User: The target is a polymerase beta nucleotidyltransferase domain-containing protein, or one domain of it: MIEEVVEELKLYPWIIAVYLFGSQATGKAKPYSDYDICVITEPKITKAQRREILSFSSRKIDISIFWDLPIYIRFRVLSEGKPLFVRDEKKLHRIKARAFKEYWDFKPLLERHLKRVLSNV
The starting design is a 90-residue minibinder: SESQMQKLFRVMPTLGKLWDEVMAVDPKDKKETAKKKKEVQALADTLKDIVDRESEVDDDELKDFRDVAAVAKKRIDQLFYVIKVYEALQ

Here is the predicted structure of the unmutated complex.
């Protein structure tokens, strides 16, 4: 099922990588769980290209585009997900580096935590 | 064989998990504080070993490698600081 979708996605040269994520990737899938597939594209794609990728969604397969995901979810895809296809490892490394830097820029400042801790002394 | 860049990328989820765990420690729990200190030290040692081999990183990836390593080091240093605050409260 997902193997056929991945084979079709490989035909698009502007797709850098395809990841499985969510419960199926972490081994926490229940019976009848959906497959969460993340398509990592070139950073800028047309609306037509976007629609084409998303058309692979079905009842059991949820297709997401990496750049549409919130920063926190991008981090989890790359950290907990499994690569099903990688076209360009060097480009993927650059995308990972960007995502990890952006994730940590998103995290709240340590100062708020320490103020809470010290105020409860 | 796994590249230094790939090894560095594996540090990032470990750090994320460890960050959340340290922030959730009861600041007066001596046992859990000591346990997390050892885990943070282990991650710091892993990062140091990776960074010490930056000469093995391809030239076209070296800037990204250094940027990500600096982020990891900054956040590990912050974890040590939080742990020091917990120890001072105990």
């Amino acid at each position: 099922m997902i193997e056929e979708v991945v084979e079709e996605l490989k035909l698009y040269p502007w797709i850098i990588a395809v990841y499985l994520f969510g419960s199926q990737a972490t081994g926490k899938a229940k019976p009848y769980s959906d497959y969460d597939i993340c398509v990592i594209t070139e950073p800028k794609i047309t609306k037509a290209q976007r629609r084409e990728i998303l058309s692979f969604s079905s009842r059991k397969i949820d297709i997401s585009i990496f750049w549409d995901l919130p920063i926190y979810i991008r981090f989890r895809v790359l950290s907990e997900g499994k690569p099903l296809f990688v076209r360009d490892e060097k480009k993927l490394h650059r995308i990972k580096a960007r995502a990890f830097k952006e994730y940590w820029d998103f995290k709240p400042l340590l100062e708020r935590h320490l103020k809470r801790v010290l105020s409860n002394v | 064989s796994e590249s230094q860049m790939q090894k560095l990328f594996r540090v990032m989820p470990t750090l994320g998990k460890l960050w959340d765990e340290v922030m959730a420690v009861d600041p007066k729990d001596k046992k859990e504080t000591a346990k997390k200190k050892k885990e943070v030290q282990a991650l710091a040692d892993t990062l140091k070993d990776i960074v010490d081999r930056e000469s093995e990183v391809d030239d076209d990836e070296l800037k990204d490698f250094r940027d990500v390593a600096a982020v990891a080091k900054k956040r590990i240093d912050q974890l040590f600081y939080v742990i020091k605050v917990y120890e001072a409260l105990q």
Where do they meet?

Reply: Binder helices 1 and 3 and the loop before helix 3 lie along a mostly helical target surface. It runs from Lys90, His93 and Arg94, past aromatic Phe100 and Trp104, to Leu110, Leu114 and Val117. Every structure and outcome here is computed, not measured.

User: Quick sanity check on binder mutations Phe9Ile, Asp60Gln and Val85Trp: gain, loss, or wash?

Reply: A large predicted loss. In the parent, Phe9 lies against target His93, Lys96, Ala97 and Phe100, Asp60 pairs with target Lys90, and Val85 touches target Leu114. The mutant cannot be placed reliably, so no single cause emerges. The starting design remains the parent.

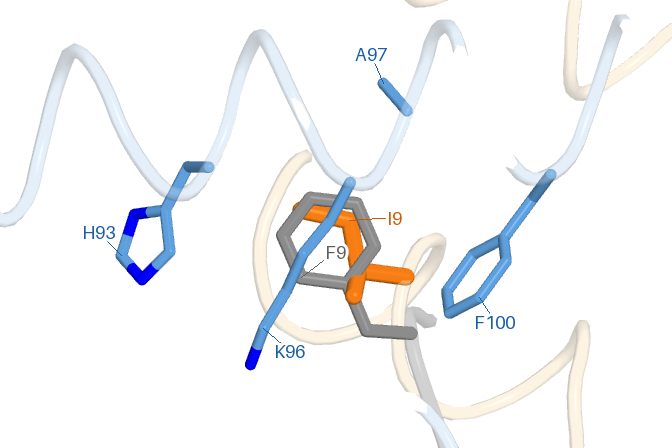
Phe9Ile, with the old side chain gray, the new one orange, and target His93, Lys96, Ala97 and Phe100 blue. Dashes in these pictures mark polar contacts in a single prediction; some don't hold up in repeat predictions, and the text doesn't count them.

User: Classify the Phe9Met, Leu15Ile, Tyr81Arg, Leu89Ala mutant as affinity-enhancing, affinity-reducing, or neutral.

Reply: Predicted neutral, so the parent stays. Met9 keeps target Lys96 and Phe100, Ile15 leaves target Trp104, and Ala89 loses target Leu118. Arg81 gains a salt bridge to target Glu111, which may offset the thinner packing.

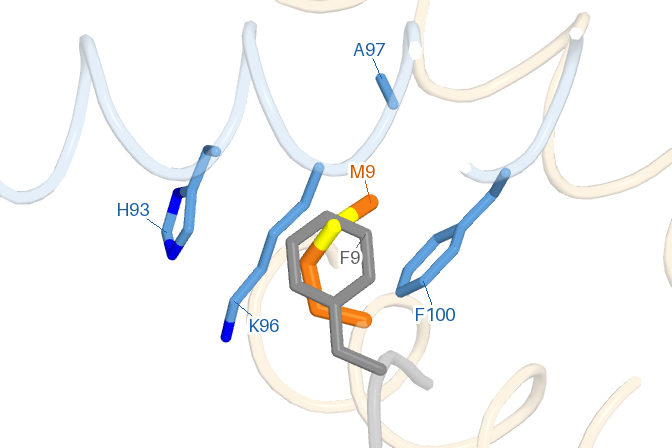
Phe9Met beside target His93, Lys96, Ala97 and Phe100.

User: What's the verdict on Phe9Asp, Leu15Lys, Pro27Ala and Tyr86Trp?

Reply: Unfavourable, with far weaker predicted binding and no dependable pose. The parent's Phe9 and Leu15 cover target Phe100 and Trp104, and burying charges there is probably costly. The other mutations alter residues touching target Val117 and may contribute.

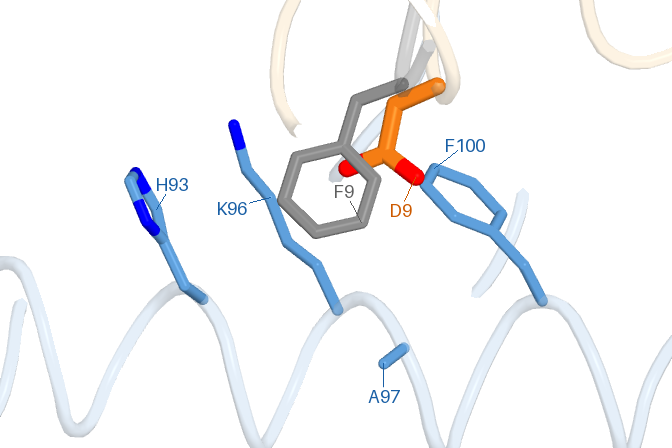
Phe9Asp, overlaid on the parent's pose, with target His93, Lys96, Ala97 and Phe100.

User: Can I order Asp60Gln with Arg75Trp without worrying about losing binding?

Reply: No, binding is predicted to drop. Gln60 gives up the salt bridge to target Lys90 and a backbone hydrogen bond to target Arg94. Trp75 still rests on target Trp104, but lacks arginine's charge and its hydrogen bond to that residue's backbone.

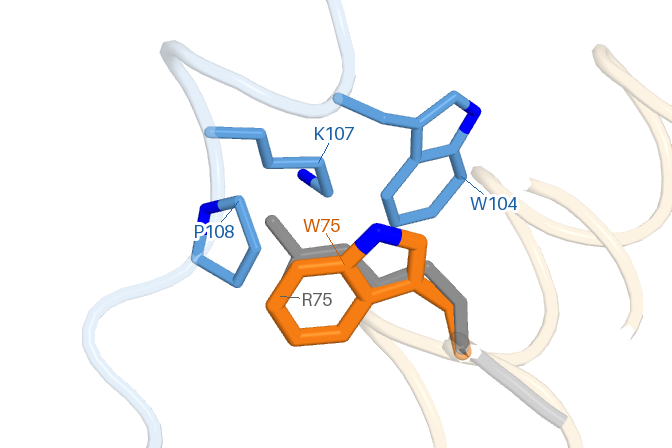
Arg75Trp near target Trp104, Lys107 and Pro108.

User: Determine whether binding rises after Asp20Gln, Asp60Trp, Val82Ile and Val85Met.

Reply: No, predicted binding falls. Replacing the aspartates removes salt bridges to target Lys107 and Lys90. Ile82 adds target His113, and Met85 shifts from target Leu114 to Leu118, but this packing apparently cannot compensate.

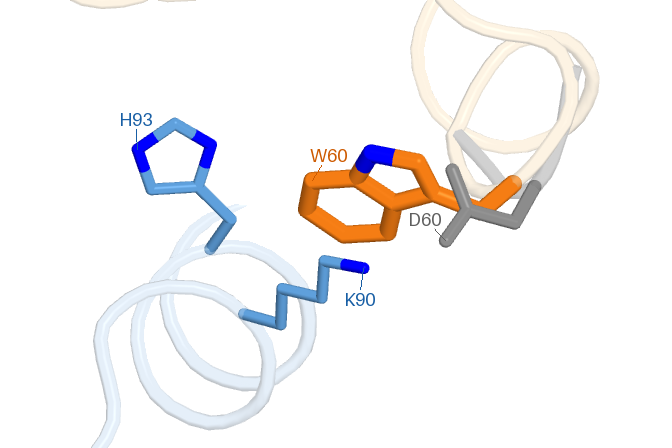
Asp60Trp beside target Lys90 and His93.

User: After Met12Arg and Asp60Lys, how well does this binder bind?

Reply: Far less well, the prediction suggests, and its placement is uncertain. Arginine replaces a methionine lying on target Phe100 and Trp104, while lysine replaces an acidic partner of target Lys90. Both positive charges plausibly suit their surroundings poorly.

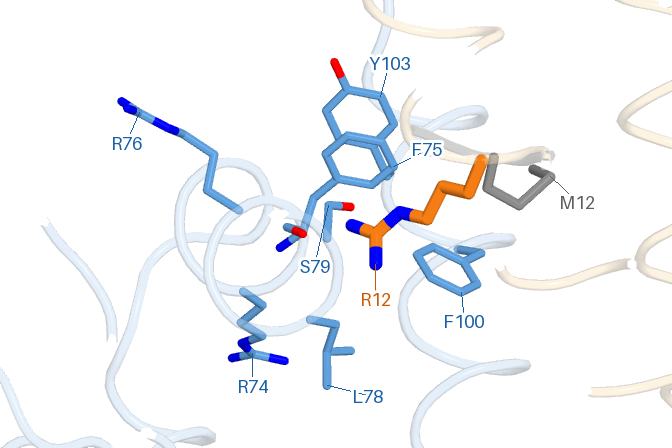
Met12Arg, overlaid on the parent's pose, near target Phe75, Ser79, Phe100 and Tyr103.

User: Quick check on Phe9Arg, Arg75Glu, Tyr86Phe and Leu89Phe: gain, loss, or wash?

Reply: A large predicted loss, with no trustworthy pose. The mutant puts charge where Phe9 meets target Phe100, reverses a charge beside target Trp104, removes the hydroxyl available to target His113, and adds bulk near target Leu118. Any of these could matter.

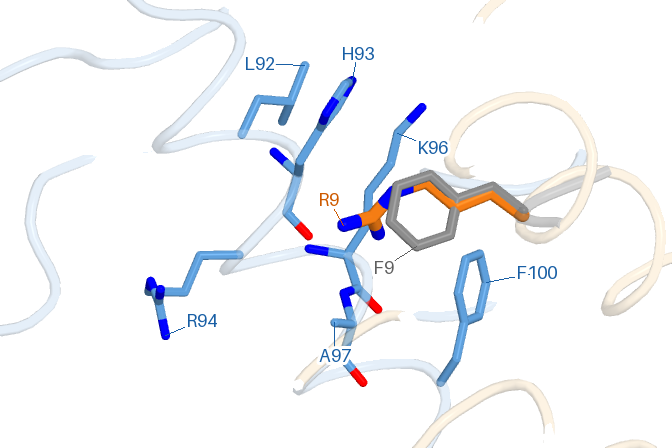
Phe9Arg, overlaid on the parent's pose, near target His93, Lys96, Ala97 and Phe100.

User: How would you classify Met23Thr, Glu61Thr, Asp67Trp and Tyr86Thr?

Reply: Strongly affinity-reducing in the prediction. In the parent, Met23 and Tyr86 both meet target His113, Glu61 hydrogen-bonds to target His93, and Asp67 pairs with target Lys101. The mutant has no convincing placement, perhaps because several regions are disturbed together.

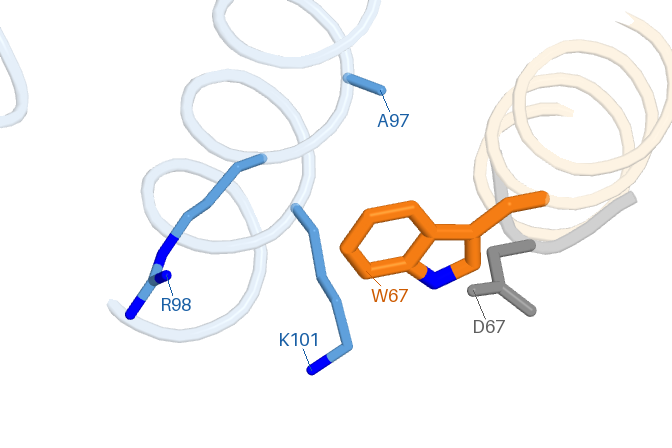
Asp67Trp near target Ala97, Arg98 and Lys101.

User: What's the verdict on Phe9Leu, Glu61Gln and Tyr81Phe?

Reply: Neutral. Predicted binding is about the same, and the parent stays. Leu9 keeps all of phenylalanine's partners, suggesting that a ring is not essential. Phe81 still touches target Leu114, while Gln61 loses the hydrogen bond to target His93.

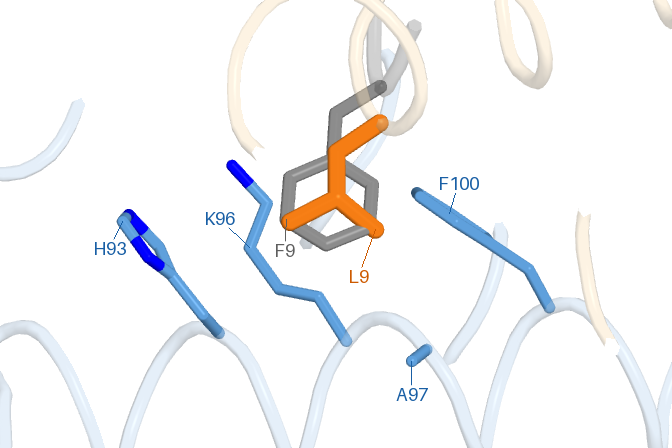
Phe9Leu beside target His93, Lys96, Ala97 and Phe100.

User: Can I order Gly16Met with Arg75Met without losing binding?

Reply: No, expect a drop. Met16 reaches target Phe75, and Met75 stays on target Trp104 without the hydrogen bond. Binder Met12 and Leu15 both lose that tryptophan, so the added bulk may be displacing helix 1.

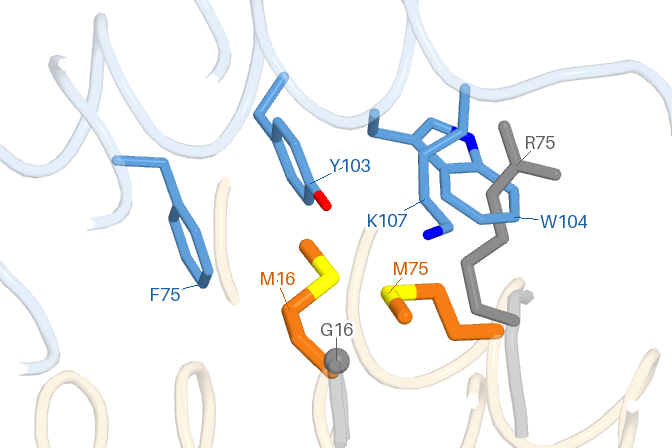
Gly16Met and Arg75Met with target Phe75, Tyr103, Trp104 and Lys107.

User: Determine whether binding rises after Gln4Met and Arg75Lys.

Reply: Yes, predicted binding rises, and this mutant becomes the parent. Binder position 4 has no lasting target contact before or after. Lys75 keeps the positive charge and the packing against target Trp104, but loses the hydrogen bond. The contacts don't explain the gain.

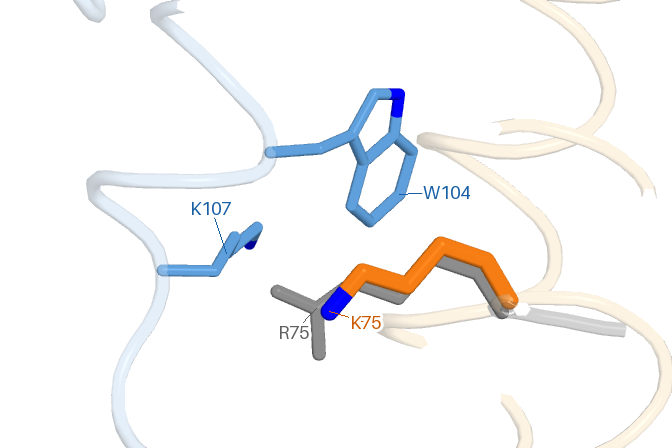
Arg75Lys beside target Trp104 and Lys107.

User: After Met5Tyr, Pro27Ala and Lys75Tyr, how well does it bind?

Reply: Far less well, by prediction. The parent's Met5, Pro27 and Lys75 touch target His93, Val117 and Trp104, respectively. Rigid rings may fit worse than flexible chains, but the mutant's pose is too uncertain to tell.

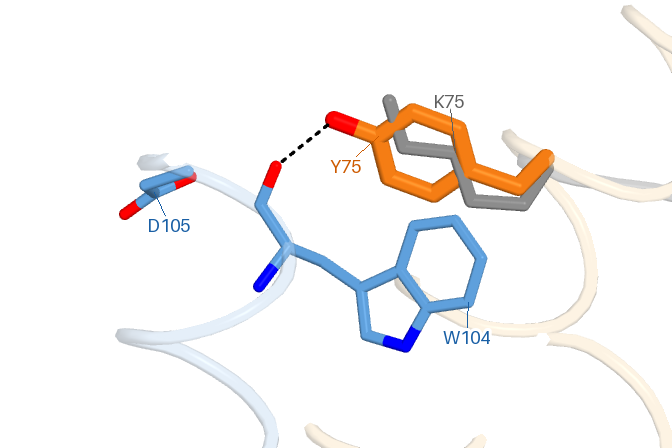
Lys75Tyr near target Trp104 and Asp105.

User: Glu61Arg with Leu89Gln: gain, loss, or wash?

Reply: A large predicted loss. Arg61 loses the hydrogen bond to target His93, and binder Asp58 loses its salt bridge to target Lys90, consistent with repulsion at a basic patch. Polar Gln89 only grazes target Leu118 and Val121, where leucine packs.

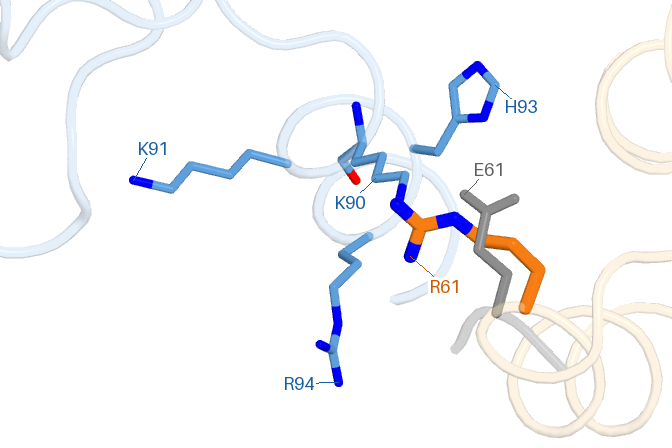
Glu61Arg near target Lys90, Lys91, His93 and Arg94.

User: Classify the Trp19Ile, Val71Ile mutant.

Reply: Predicted to be affinity-reducing. Ile19 keeps target Trp104 and Leu110, and Ile71 adds target Lys101. However, binder Leu15 loses target Trp104, and binder Asp64 loses its salt bridge to target Arg94. The altered shapes may shift the wider fit.

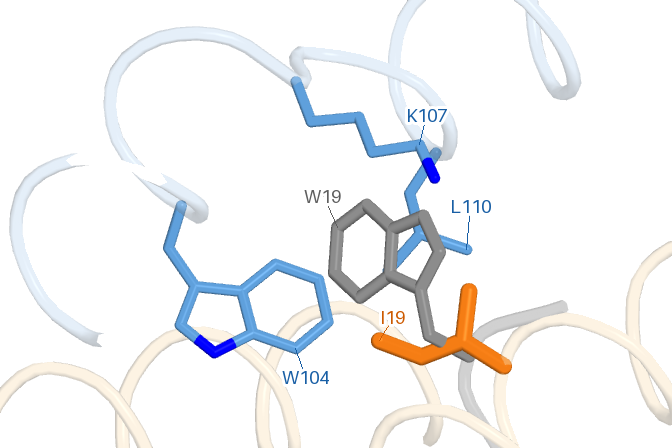
Trp19Ile beside target Trp104, Lys107 and Leu110.

User: What's the verdict on Gly16Ala, Met23Leu, Tyr81Leu and Val82Met?

Reply: Favourable: predicted binding improves, making this the parent. Where glycine barely reaches, Ala16 nestles against target Phe75, Tyr103 and Trp104, and alanine also generally favours helices. Met82 adds target His113, which Leu23 still touches, while Leu81 loses target Leu114. Better filling at binder positions 16 and 82 is a plausible cause, though neither is isolated.

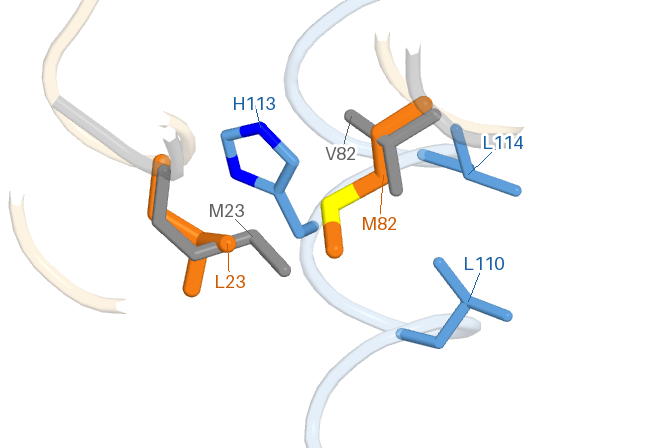
Val82Met and Met23Leu with target Leu110, His113 and Leu114.

User: Can I order Gln6Glu, Leu23Met and Gln78Glu without worrying about binding?

Reply: Yes, binding is predicted to improve, and all three carry forward. Glu6 turns a glancing contact into a hydrogen bond with target His93 and adds a salt bridge to target Lys96. The restored Met23 adds target Leu110 and a backbone hydrogen bond to target Arg116, while Glu78 stays on target Leu110. These gains seem to outweigh binder Tyr86's lost hydrogen bond to target His113.

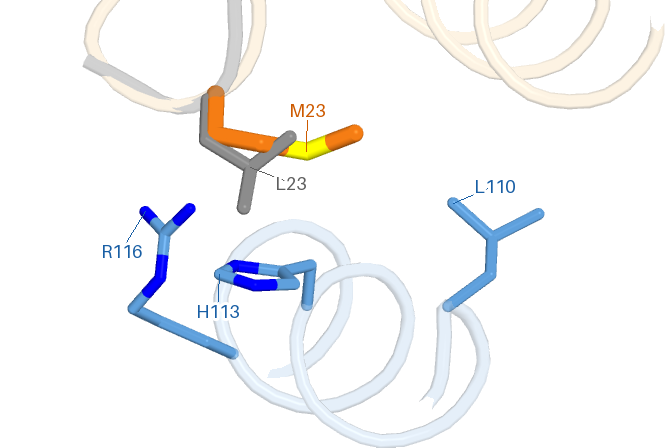
Leu23Met beside target Leu110, His113 and Arg116.

User: Determine whether binding rises after Asp49Asn, Glu78Lys, Leu81Phe and Met82Ala.

Reply: No, predicted binding stays about flat, so the parent is kept. Ala82 gives up target His113 and Val117, but Lys78 pairs with target Glu111 and Phe81 reaches target Leu114, possibly balancing the loss. Binder position 49 makes no stable contact either way.

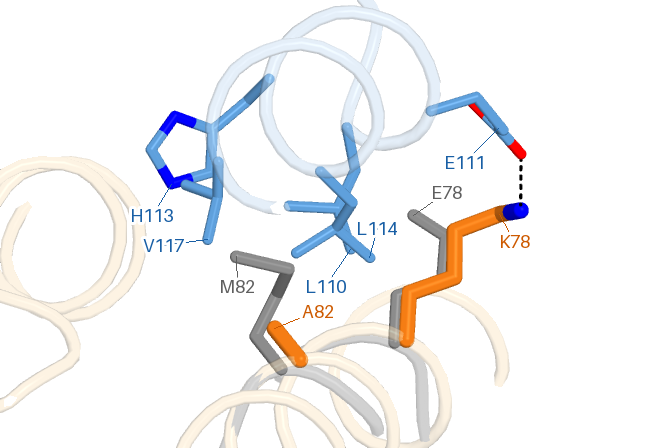
Met82Ala and Glu78Lys with target Leu110, Glu111, His113, Leu114 and Val117.

User: After Ala16Leu and Leu89Pro, how well does it bind?

Reply: It is expected to bind less well. Leu16 trades target Trp104 for Arg76, and binder Phe9 loses target Phe100, suggesting crowding, as with methionine at 16. Pro89 loses target Val121 and may fray the end of helix 3.

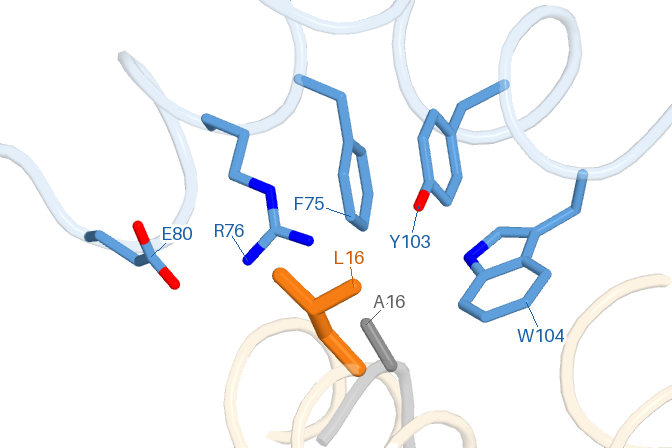
Ala16Leu near target Phe75, Arg76, Tyr103 and Trp104.

User: Sanity check on Phe9Trp, Leu15Phe, Glu61Met and Tyr86Ser: gain, loss, or wash?

Reply: A large predicted loss. Trp9 leaves target His93, Ala97 and Phe100 for target Phe75, Leu78 and Ser79, perhaps because it is too large for the original spot. Phe15 only brushes target Trp104, Met61 loses the hydrogen bond to target His93, and Ser86 loses target Val117.

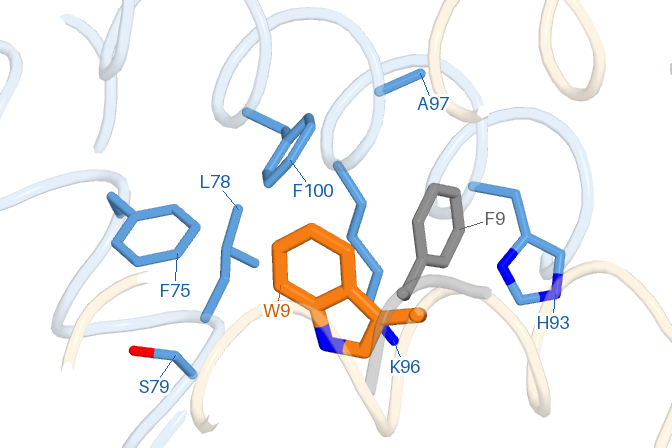
Phe9Trp with target Phe75, Leu78, Ser79, His93, Lys96, Ala97 and Phe100.

User: Which design comes out best overall?

Reply: The parent formed by the Gln6Glu, Leu23Met and Gln78Glu mutant: SESMMEKLFRVMPTLAKLWDEVMAVDPKDKKETAKKKKEVQALADTLKDIVDRESEVDDDELKDFRDVAAVAKKKIDELFLMIKVYEALQ

It is predicted to bind far better than the start, with a confidently modelled interface. Its net mutations are Gln4Met, Gln6Glu, Gly16Ala, Arg75Lys, Gln78Glu, Tyr81Leu and Val82Met.

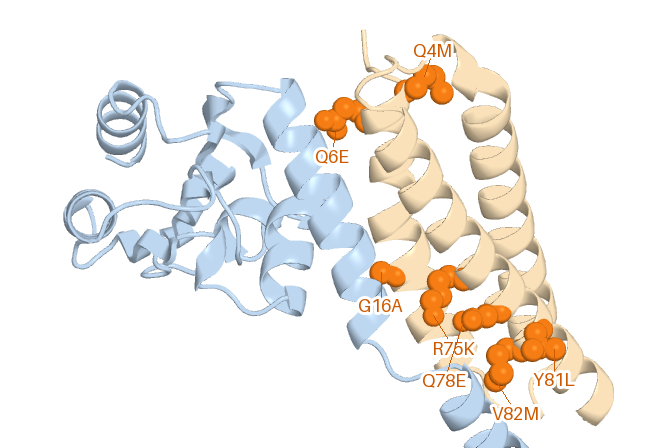
The final complex, with the target pale blue, the binder pale orange, and side chains that differ from the start as orange spheres.

User: What does this target want from a binder?

Reply: The predictions favour a hydrophobic centre flanked by acids, though mutations come in groups, so individual roles are inferred. Binder Phe9, Met12, Leu15, Trp19 and Val71 cover the region around target Phe100 and Trp104. Position 9 appears to tolerate leucine or methionine, position 16 does best with small alanine, and position 75 with lysine.

Binder acids face the target's basic residues: Glu6 meets Lys96, Asp20 meets Lys107, Asp58 and Asp60 meet Lys90, Asp64 meets Arg94, and Asp67 meets Lys101. Farther along, binder Met23, Met82, Val85, Tyr86 and Leu89 supply largely nonpolar packing from target Leu110 to Val121.

The predictions argue against charges at binder positions 9, 12 and 15, tryptophan at 9, bulk at 16, aromatic rings at 75, and removing the acid at 60 or putting positive charge at 60 or 61.